User: The target is integration host factor subunit beta.

Target sequence: MTKADLVEQVSEAIGPGVTKKDCALVVDGFLNAVKKALANGENIEIRGFGTFKVRARKSRMARNPRTGDSVEVPPRHVPVFKPSKHLRTRVEKSARARGEGS

Starting binder: DDDVEEAIENARRATKLARHLRRRVKNGPPPSRRIDIAAFVISGAAETNAQVVRSQGSGRSSPPVKEAVDLADEAVDLAEEILEEVEEEEEEE

Predicted structure:
């Protein structure tokens, strides 16, 4: 499923009175808001879906390949997604319905 | 010109879509499987853009900021109601 497919499904669900362009702007606006919040170090919680957050990764030691010396890889930040219980339950229920739970 | 103005417009747009979706669900046949995707996208857009407005908006009490936050809360409430109706129908079938 692509972003364009998602826009189409939203447009079909809403029906007449709303353009496909407006649906595309809402989908883009959602993704852009998440990106802006994460870039600002903020969490974004979406009820029934999950939370986007930024997580610090621990520093670690690695070997400098040129000298063989240990060098510290500094801490870094990565975006992560933590699914809600509702989402996890729905995914499991649907997978069992398709016979994938074994 | 900035992220806040974009977020205000996005929150307004999401609420427009939420009102249309609710009207269709209320006045039409029972929700289809695509209704839950639409409700999720609409509530996601509303919640995330309202959070941008709250956290980054100058003059939090300005009328456009307050209106956008209030509209986004409406959109989230409408979408949650729709999603609950879809789940109830799935369980009955």

Expert: All structures and effects on binding here are computed predictions, not measurements.

User: The first trial edits the binder with Arg24Phe + Gly44Phe + Gln51Tyr. What happens?

Expert: Arg24 hydrogen-bonds to the target backbone at Glu12 and Ala13, Gly44 grazes target Phe30, and Gln51 rests on target Ile44. The edits are predicted to destabilize the complex greatly. No reliable pose emerges, so crowding by the three rings is only a possible explanation.

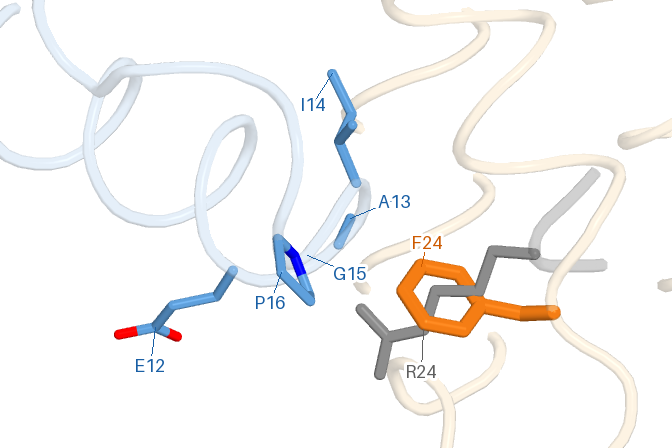
Arg24Phe laid onto the parent pose, with the old side chain gray, the new one orange and target Glu12 to Pro16 blue. These views use one predicted model apiece and draw its polar contacts as dashes; some don't hold up in repeat predictions, and the text doesn't count them.

User: What about Leu17Lys + His20Ala + Arg34Lys?

Expert: Leu17 nestles among target Ile14, Val18, Cys23 and Val26, His20 meets target Gly17 and Val18, and Arg34 meets target Gln9. Strong destabilization is predicted, with no dependable pose. Putting lysine's charge into a hydrophobic patch is a likely cost.

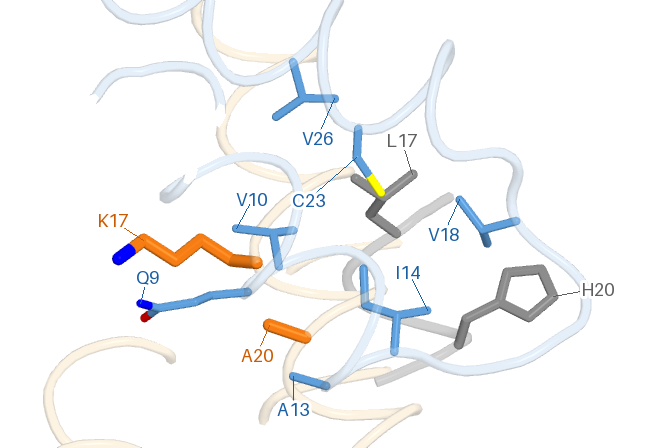
Leu17Lys + His20Ala laid onto the parent pose, near target Ile14, Val18 and Val26.

User: And Phe40Trp + Thr48Ala + Ser55Arg?

Expert: Phe40 contacts target Phe30, Ile46 and Phe49, Thr48 contacts target Phe30, Ile44 and Ile46, and Ser55 hydrogen-bonds to target Glu42. This trial is predicted to stabilize the complex and becomes the parent sequence. Trp40 lies against target Gly48 and Phe49, while Ala48 keeps target Phe30. Arg55 forms a salt bridge with target Glu42 and a hydrogen bond to the backbone of target Asn43. Those polar links may help, as may less bulk beside Phe30.

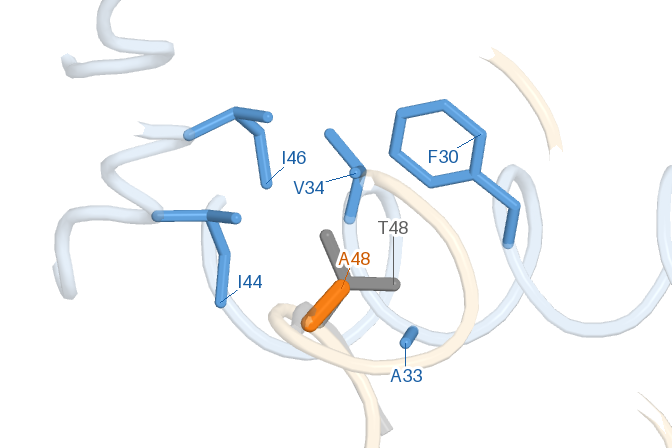
Thr48Ala beside target Phe30, Ile44 and Ile46.

User: How does Ser32Tyr + Asn49His + Glu90Trp fare?

Expert: Ser32, in a binder loop, brushes target Glu12, Asn49 hydrogen-bonds to the backbone of target Gly29, and Glu90 pairs with target Arg90. The predicted complex is greatly destabilized and its pose uncertain. The larger rings may fail to replace those polar links.

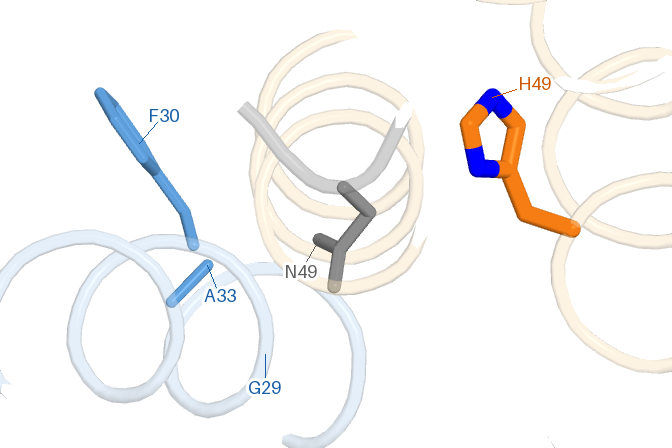
Asn49His laid onto the parent pose, near target Gly29, Phe30 and Ala33.

User: What does Leu17Pro + Gly44Asn + Ala48Gly + Gln51His do?

Expert: Leu17 fills the patch around target Ile14, Gly44 and Ala48 face target Phe30, and Gln51 contacts target Ile44 and the Glu45 backbone. The set is predicted to destabilize the complex severely, leaving no trustworthy pose. Proline and glycine both disfavor helices, so the binder's first and second helices may suffer.

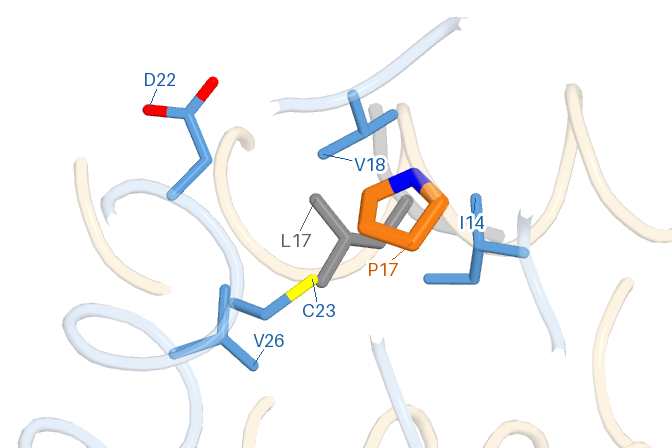
Leu17Pro laid onto the parent pose, among target Ile14, Val18, Cys23 and Val26.

User: Consider Ile35Tyr + Ala45Trp + Glu47Trp + Glu87Tyr.

Expert: Ile35 grazes target Ala13, Ala45 meets target Phe30, Glu47 salt-bridges target Arg47, and Glu87 hydrogen-bonds to target His86. A large destabilization is predicted. Trp45 spreads over target Val26, Gly29 and Phe30, and Tyr87 bonds to the target backbone, but Trp47 finds no steady partner. The pose shifts and both salt bridges to target Lys36 vanish, suggesting that the added bulk displaces the binder.

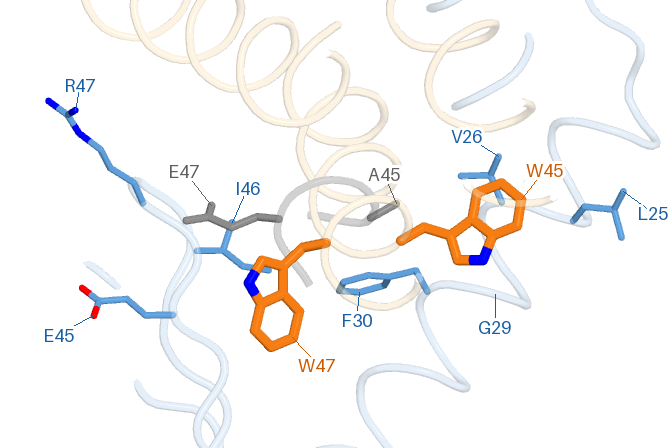
Ala45Trp + Glu47Trp near target Val26, Phe30, Ile46 and Arg47.

User: What about Arg34Gln + Asp36Met + Trp40His + Ala48Ile?

Expert: Arg34 skims target Gln9 and Ala13, Asp36 pairs with target Arg90, Trp40 covers target Gly48 and Phe49, and Ala48 meets target Phe30. These edits are predicted to destabilize the complex sharply. Gln34 gains a hydrogen bond to target Glu12, but Met36 gives up the salt bridge and His40 hardly reaches the target. Ile48 adds target Ala33 and Ile44 while binder residues 49, 51 and 55 lose contacts, so it may wedge the helix away.

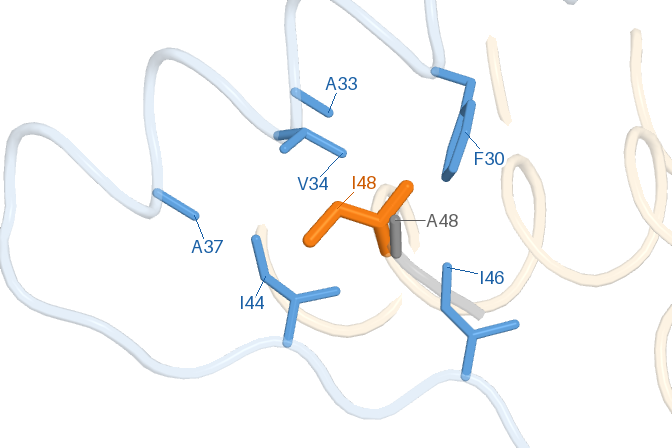
Ala48Ile against target Phe30, Ala33 and Ile44.

User: And Leu21Ala + Val41Ile + Gly44Leu + Glu80Asp?

Expert: Leu21 rests on target Ala13 and Ile14, and Val41 on target Leu6 and Val10. Gly44 grazes target Phe30 and Ile46, and Glu80 grazes target Arg47. The prediction is strong destabilization without a settled pose. Lost packing at binder position 21 or crowding at 41 and 44 could be responsible.

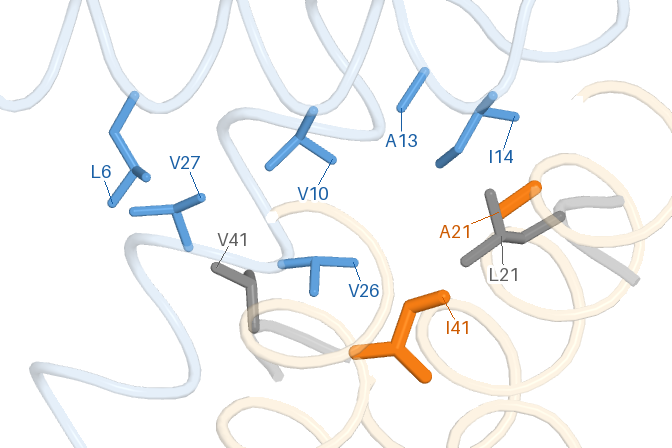
Val41Ile + Leu21Ala laid onto the parent pose, near target Leu6, Val10 and Ile14.

User: How about Glu9Gln + Arg13Asn + Arg34Gln + Ser43Lys?

Expert: Binder Glu9 and Ser43 have no steady partners, Arg13 leans on target Leu25, and Arg34 skims target Gln9 and Ala13. Together the edits are predicted to stabilize the complex, and all enter the parent sequence. Gln34 hydrogen-bonds to target Glu12, and Lys43 lies along target Arg47, bonding to its backbone. These additions probably outweigh the lighter contact of Asn13 and a lost bond to target His86. Binder Gln9 remains unengaged.

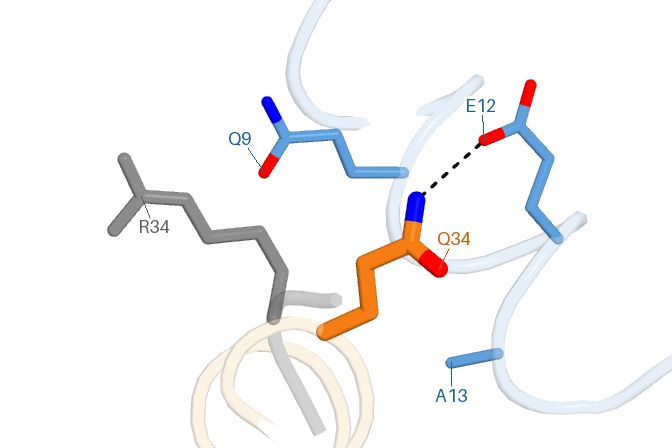
Arg34Gln beside target Gln9, Glu12 and Ala13.

User: What comes of His20Tyr + Ala48Leu + Glu90Ile?

Expert: His20 contacts target Gly17 and Val18, Ala48 meets target Phe30, and Glu90 brushes target Arg90. The complex is predicted to be heavily destabilized. Tyr20 and Leu48 both touch more of the target, yet binder Arg24 and Glu47 lose their bonds to its backbone, and Lys43 nears the like charge of target Arg47. Leucine may be too large for its site.

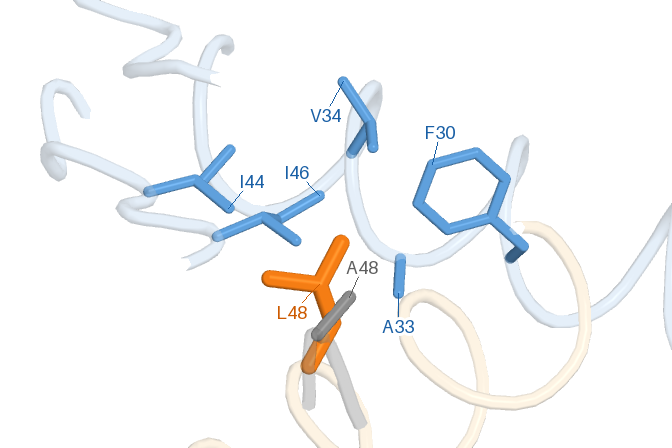
Ala48Leu among target Phe30, Ala33, Val34, Ile44 and Ile46.

User: And Leu17Val + Arg24Leu + Ala48Glu + Glu80Val?

Expert: Leu17 and Arg24 both engage target Ile14, Ala48 meets target Phe30, and Glu80 salt-bridges target Arg47. Severe destabilization is predicted, and the binder cannot be placed reliably. Burying glutamate beside Phe30 is one plausible cost, and shortening Leu17 another.

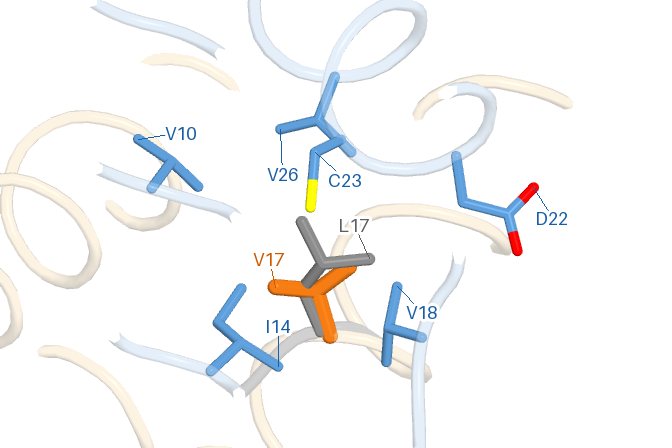
Leu17Val near target Ile14, Val18, Cys23 and Val26.

User: What does Lys16Tyr + Ile35Thr + Glu47Thr + Val76Ile do?

Expert: Lys16 and Glu47 salt-bridge target Asp22 and Arg47 respectively, while Ile35 and Val76 graze target Ala13 and Arg47. Predicted stability is about the same, so the parent sequence stays. Tyr16 finds target Val18, and Thr47 keeps target Ile46. The two salt bridges seem dispensable, or are offset by new contacts.

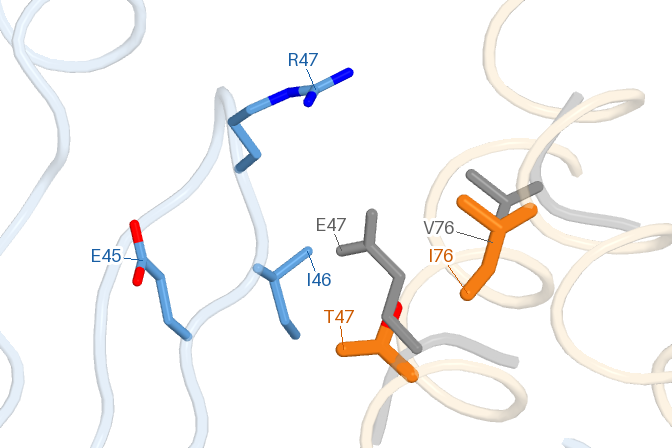
Glu47Thr + Val76Ile near target Glu45, Ile46 and Arg47.

User: How does Glu6Lys + Asn10Glu + Arg24Asp + Val52Asp fare?

Expert: Glu6 pairs with target Lys36, Asn10 meets target Gly29, Arg24 bonds to the backbone of target Ile14, and Val52 brushes target Ala33. This trial is predicted to destabilize the complex greatly. Asp52 picks up target Lys36 as Lys6 lets go, but Asp24 makes only glancing contacts and binder Asn49 loses its hydrogen bond. Aspartate probably suits position 24 poorly because it cannot donate hydrogen bonds to backbone carbonyls.

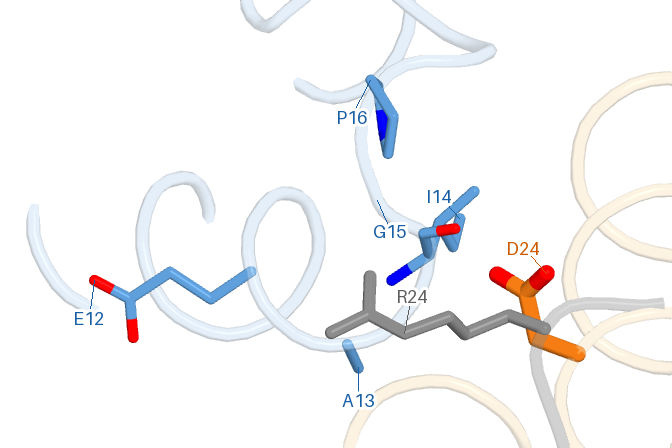
Arg24Asp beside target Ala13, Ile14 and Gly15.

User: Consider Asp3Glu + Trp40Glu + Gln51Asn + Arg55Ser.

Expert: Asp3 pairs with target Lys36, Trp40 covers target Gly48 and Phe49, and Gln51 and Arg55 line target Glu42 to Glu45. A large destabilization is predicted. Glu40 gains a salt bridge to target Arg90 and Asn51 preserves the old contacts, but Glu3 loosens and Ser55 holds only target Glu42. Losing the aromatic packing at binder position 40 is a likely contributor.

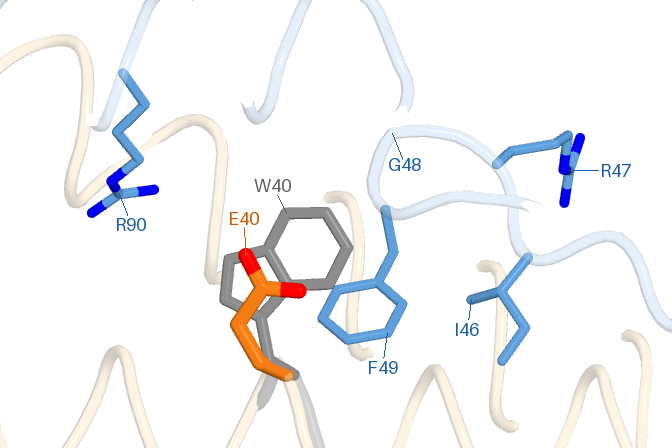
Trp40Glu near target Gly48, Phe49 and Arg90.

User: What about Asp3Glu + Ile42Thr + Val52Ala?

Expert: Asp3 salt-bridges target Lys36, while Ile42 and Val52 lightly touch target Ile14 and Ala33. The edits are predicted to destabilize the complex. The bridge is lost, Thr42 and Ala52 have no steady partners, and binder Leu17 and Arg24 each lose a contact. Small losses may add up.

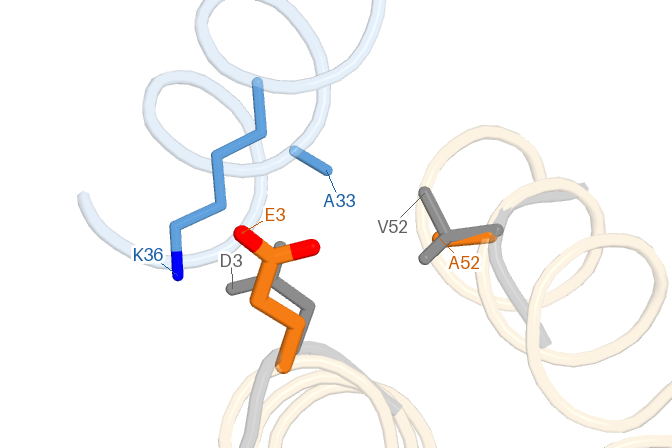
Asp3Glu + Val52Ala near target Ala33 and Lys36.

User: And Arg24Trp + Ile37Ser + Lys43Asp + Glu47Tyr?

Expert: Arg24 bonds to the backbone of target Ile14, Ile37 grazes target Leu6 and Gln9, and Lys43 and Glu47 both bond to the backbone of target Arg47. The modelled complex is strongly destabilized. Trp24 lies over target Ile14 to Pro16 and Ser37 bonds to target Gln9, apparently too little to replace three backbone hydrogen bonds.

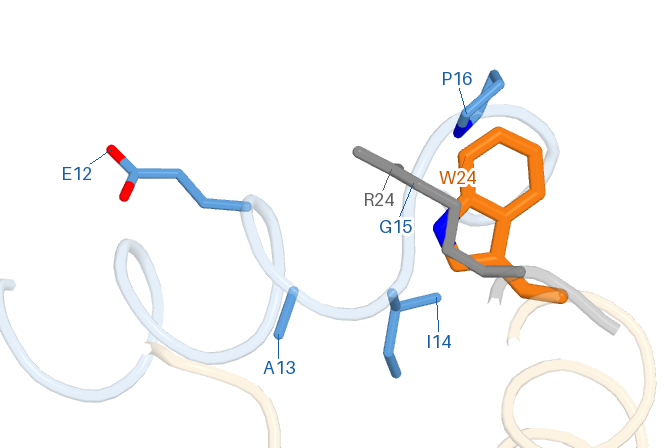
Arg24Trp beside target Ile14, Gly15 and Pro16.

User: What happens with Asp3Pro + His20Tyr + Glu47Ala?

Expert: Asp3 and Glu47 pair with target Lys36 and Arg47, and His20 bonds to the backbone of target Gly17. Little change in stability is predicted, and the parent sequence is kept. Pro3 and Ala47 make only faint contacts, while Tyr20 trades the hydrogen bond for packing against target Ile14. Since tyrosine is tolerated here, Ala48Leu looks the likelier cause when the two appear together.

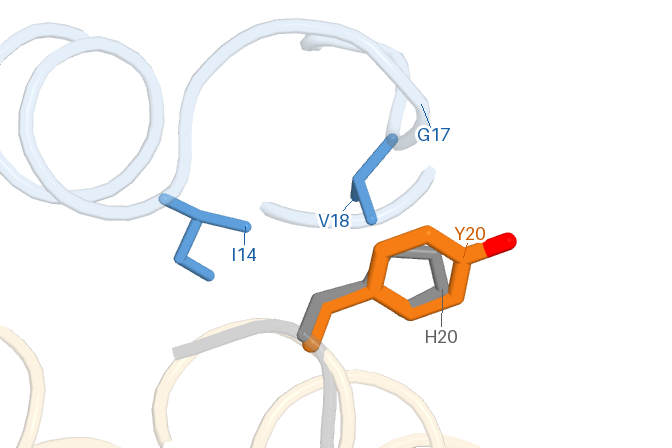
His20Tyr against target Ile14, Gly17 and Val18.

User: How about Asn27Arg + Asp36Tyr + Glu47Val + Gln56Lys?

Expert: Asn27 has no steady partner, Asp36 and Glu47 pair with target Arg90 and Arg47, and Gln56 skims target Asn40 and Glu42. The predicted effect is roughly neutral, leaving the parent sequence in place. Tyr36 lies against target Arg90 and hydrogen-bonds to it, perhaps replacing the salt bridge, while Val47 retains target Ile46.

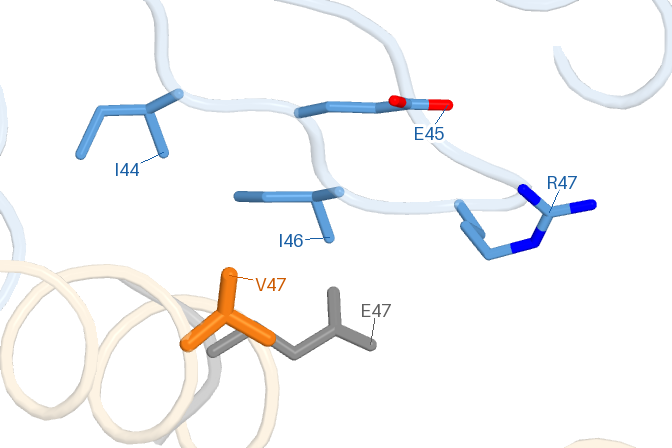
Glu47Val beside target Ile44 to Arg47.

User: And Asp3Glu + Asn13Arg + Ile35Val?

Expert: Asp3 pairs with target Lys36, Asn13 brushes target Leu25 and Val26, and Ile35 grazes target Ala13. Stability is predicted to be essentially unchanged, so the edits are not carried forward. Glu3 touches target Lys36 without a salt bridge and Arg13 regains packing against target Leu25, which suggests tolerant positions.

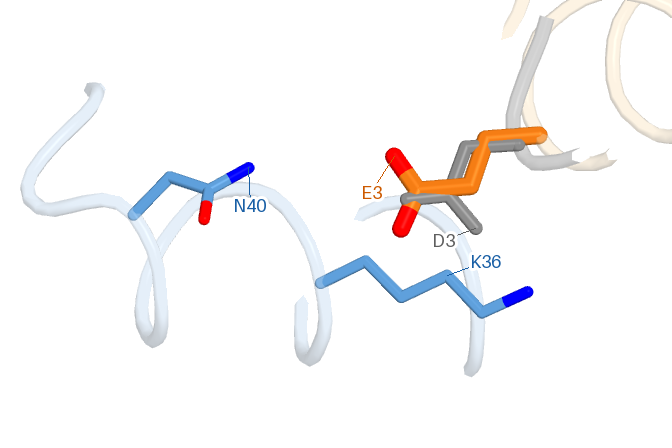
Asp3Glu near target Lys36 and Asn40.

User: Which design is best overall, and what does this target want?

Expert: The best combines Phe40Trp + Thr48Ala + Ser55Arg with Glu9Gln + Arg13Asn + Arg34Gln + Ser43Lys, which together are predicted to stabilize the complex greatly relative to the start.

Final binder: DDDVEEAIQNARNATKLARHLRRRVKNGPPPSRQIDIAAWVIKGAAEANAQVVRRQGSGRSSPPVKEAVDLADEAVDLAEEILEEVEEEEEEE

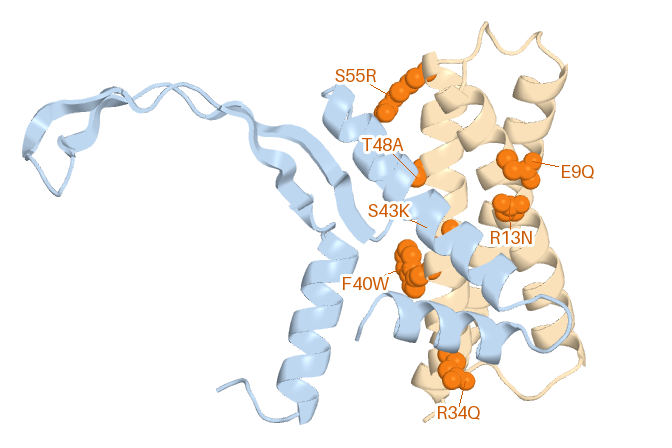
The final complex, with the target pale blue, the binder pale orange and side chains that differ from the start as orange spheres.

Every trial combines edits, so preferences at single positions are inferences. The predictions favor a hydrophobic center: binder Leu17 and Leu21 on the first helix around target Ile14, with Ala38 and Val41 on the second against target Val10. They favor small binder residues facing target Phe30, namely Gly44, Ala45 and Ala48, and a large aromatic at position 40 against target Phe49.

Around that center, they favor hydrogen bonds to the target backbone from binder Arg24, Lys43, Asn49, Gln51 and Arg55, along with Gln34 reaching target Glu12. Several salt bridges appear replaceable: binder position 47 accepts threonine, alanine or valine, although both trials placing an aromatic there fare much worse.

The predictions argue against replacing binder Leu17 with lysine, proline or valine, giving up Arg24, putting histidine or glutamate at 40, or adding bulk at 44, 45 or 48, even when the larger side chain touches more of the target.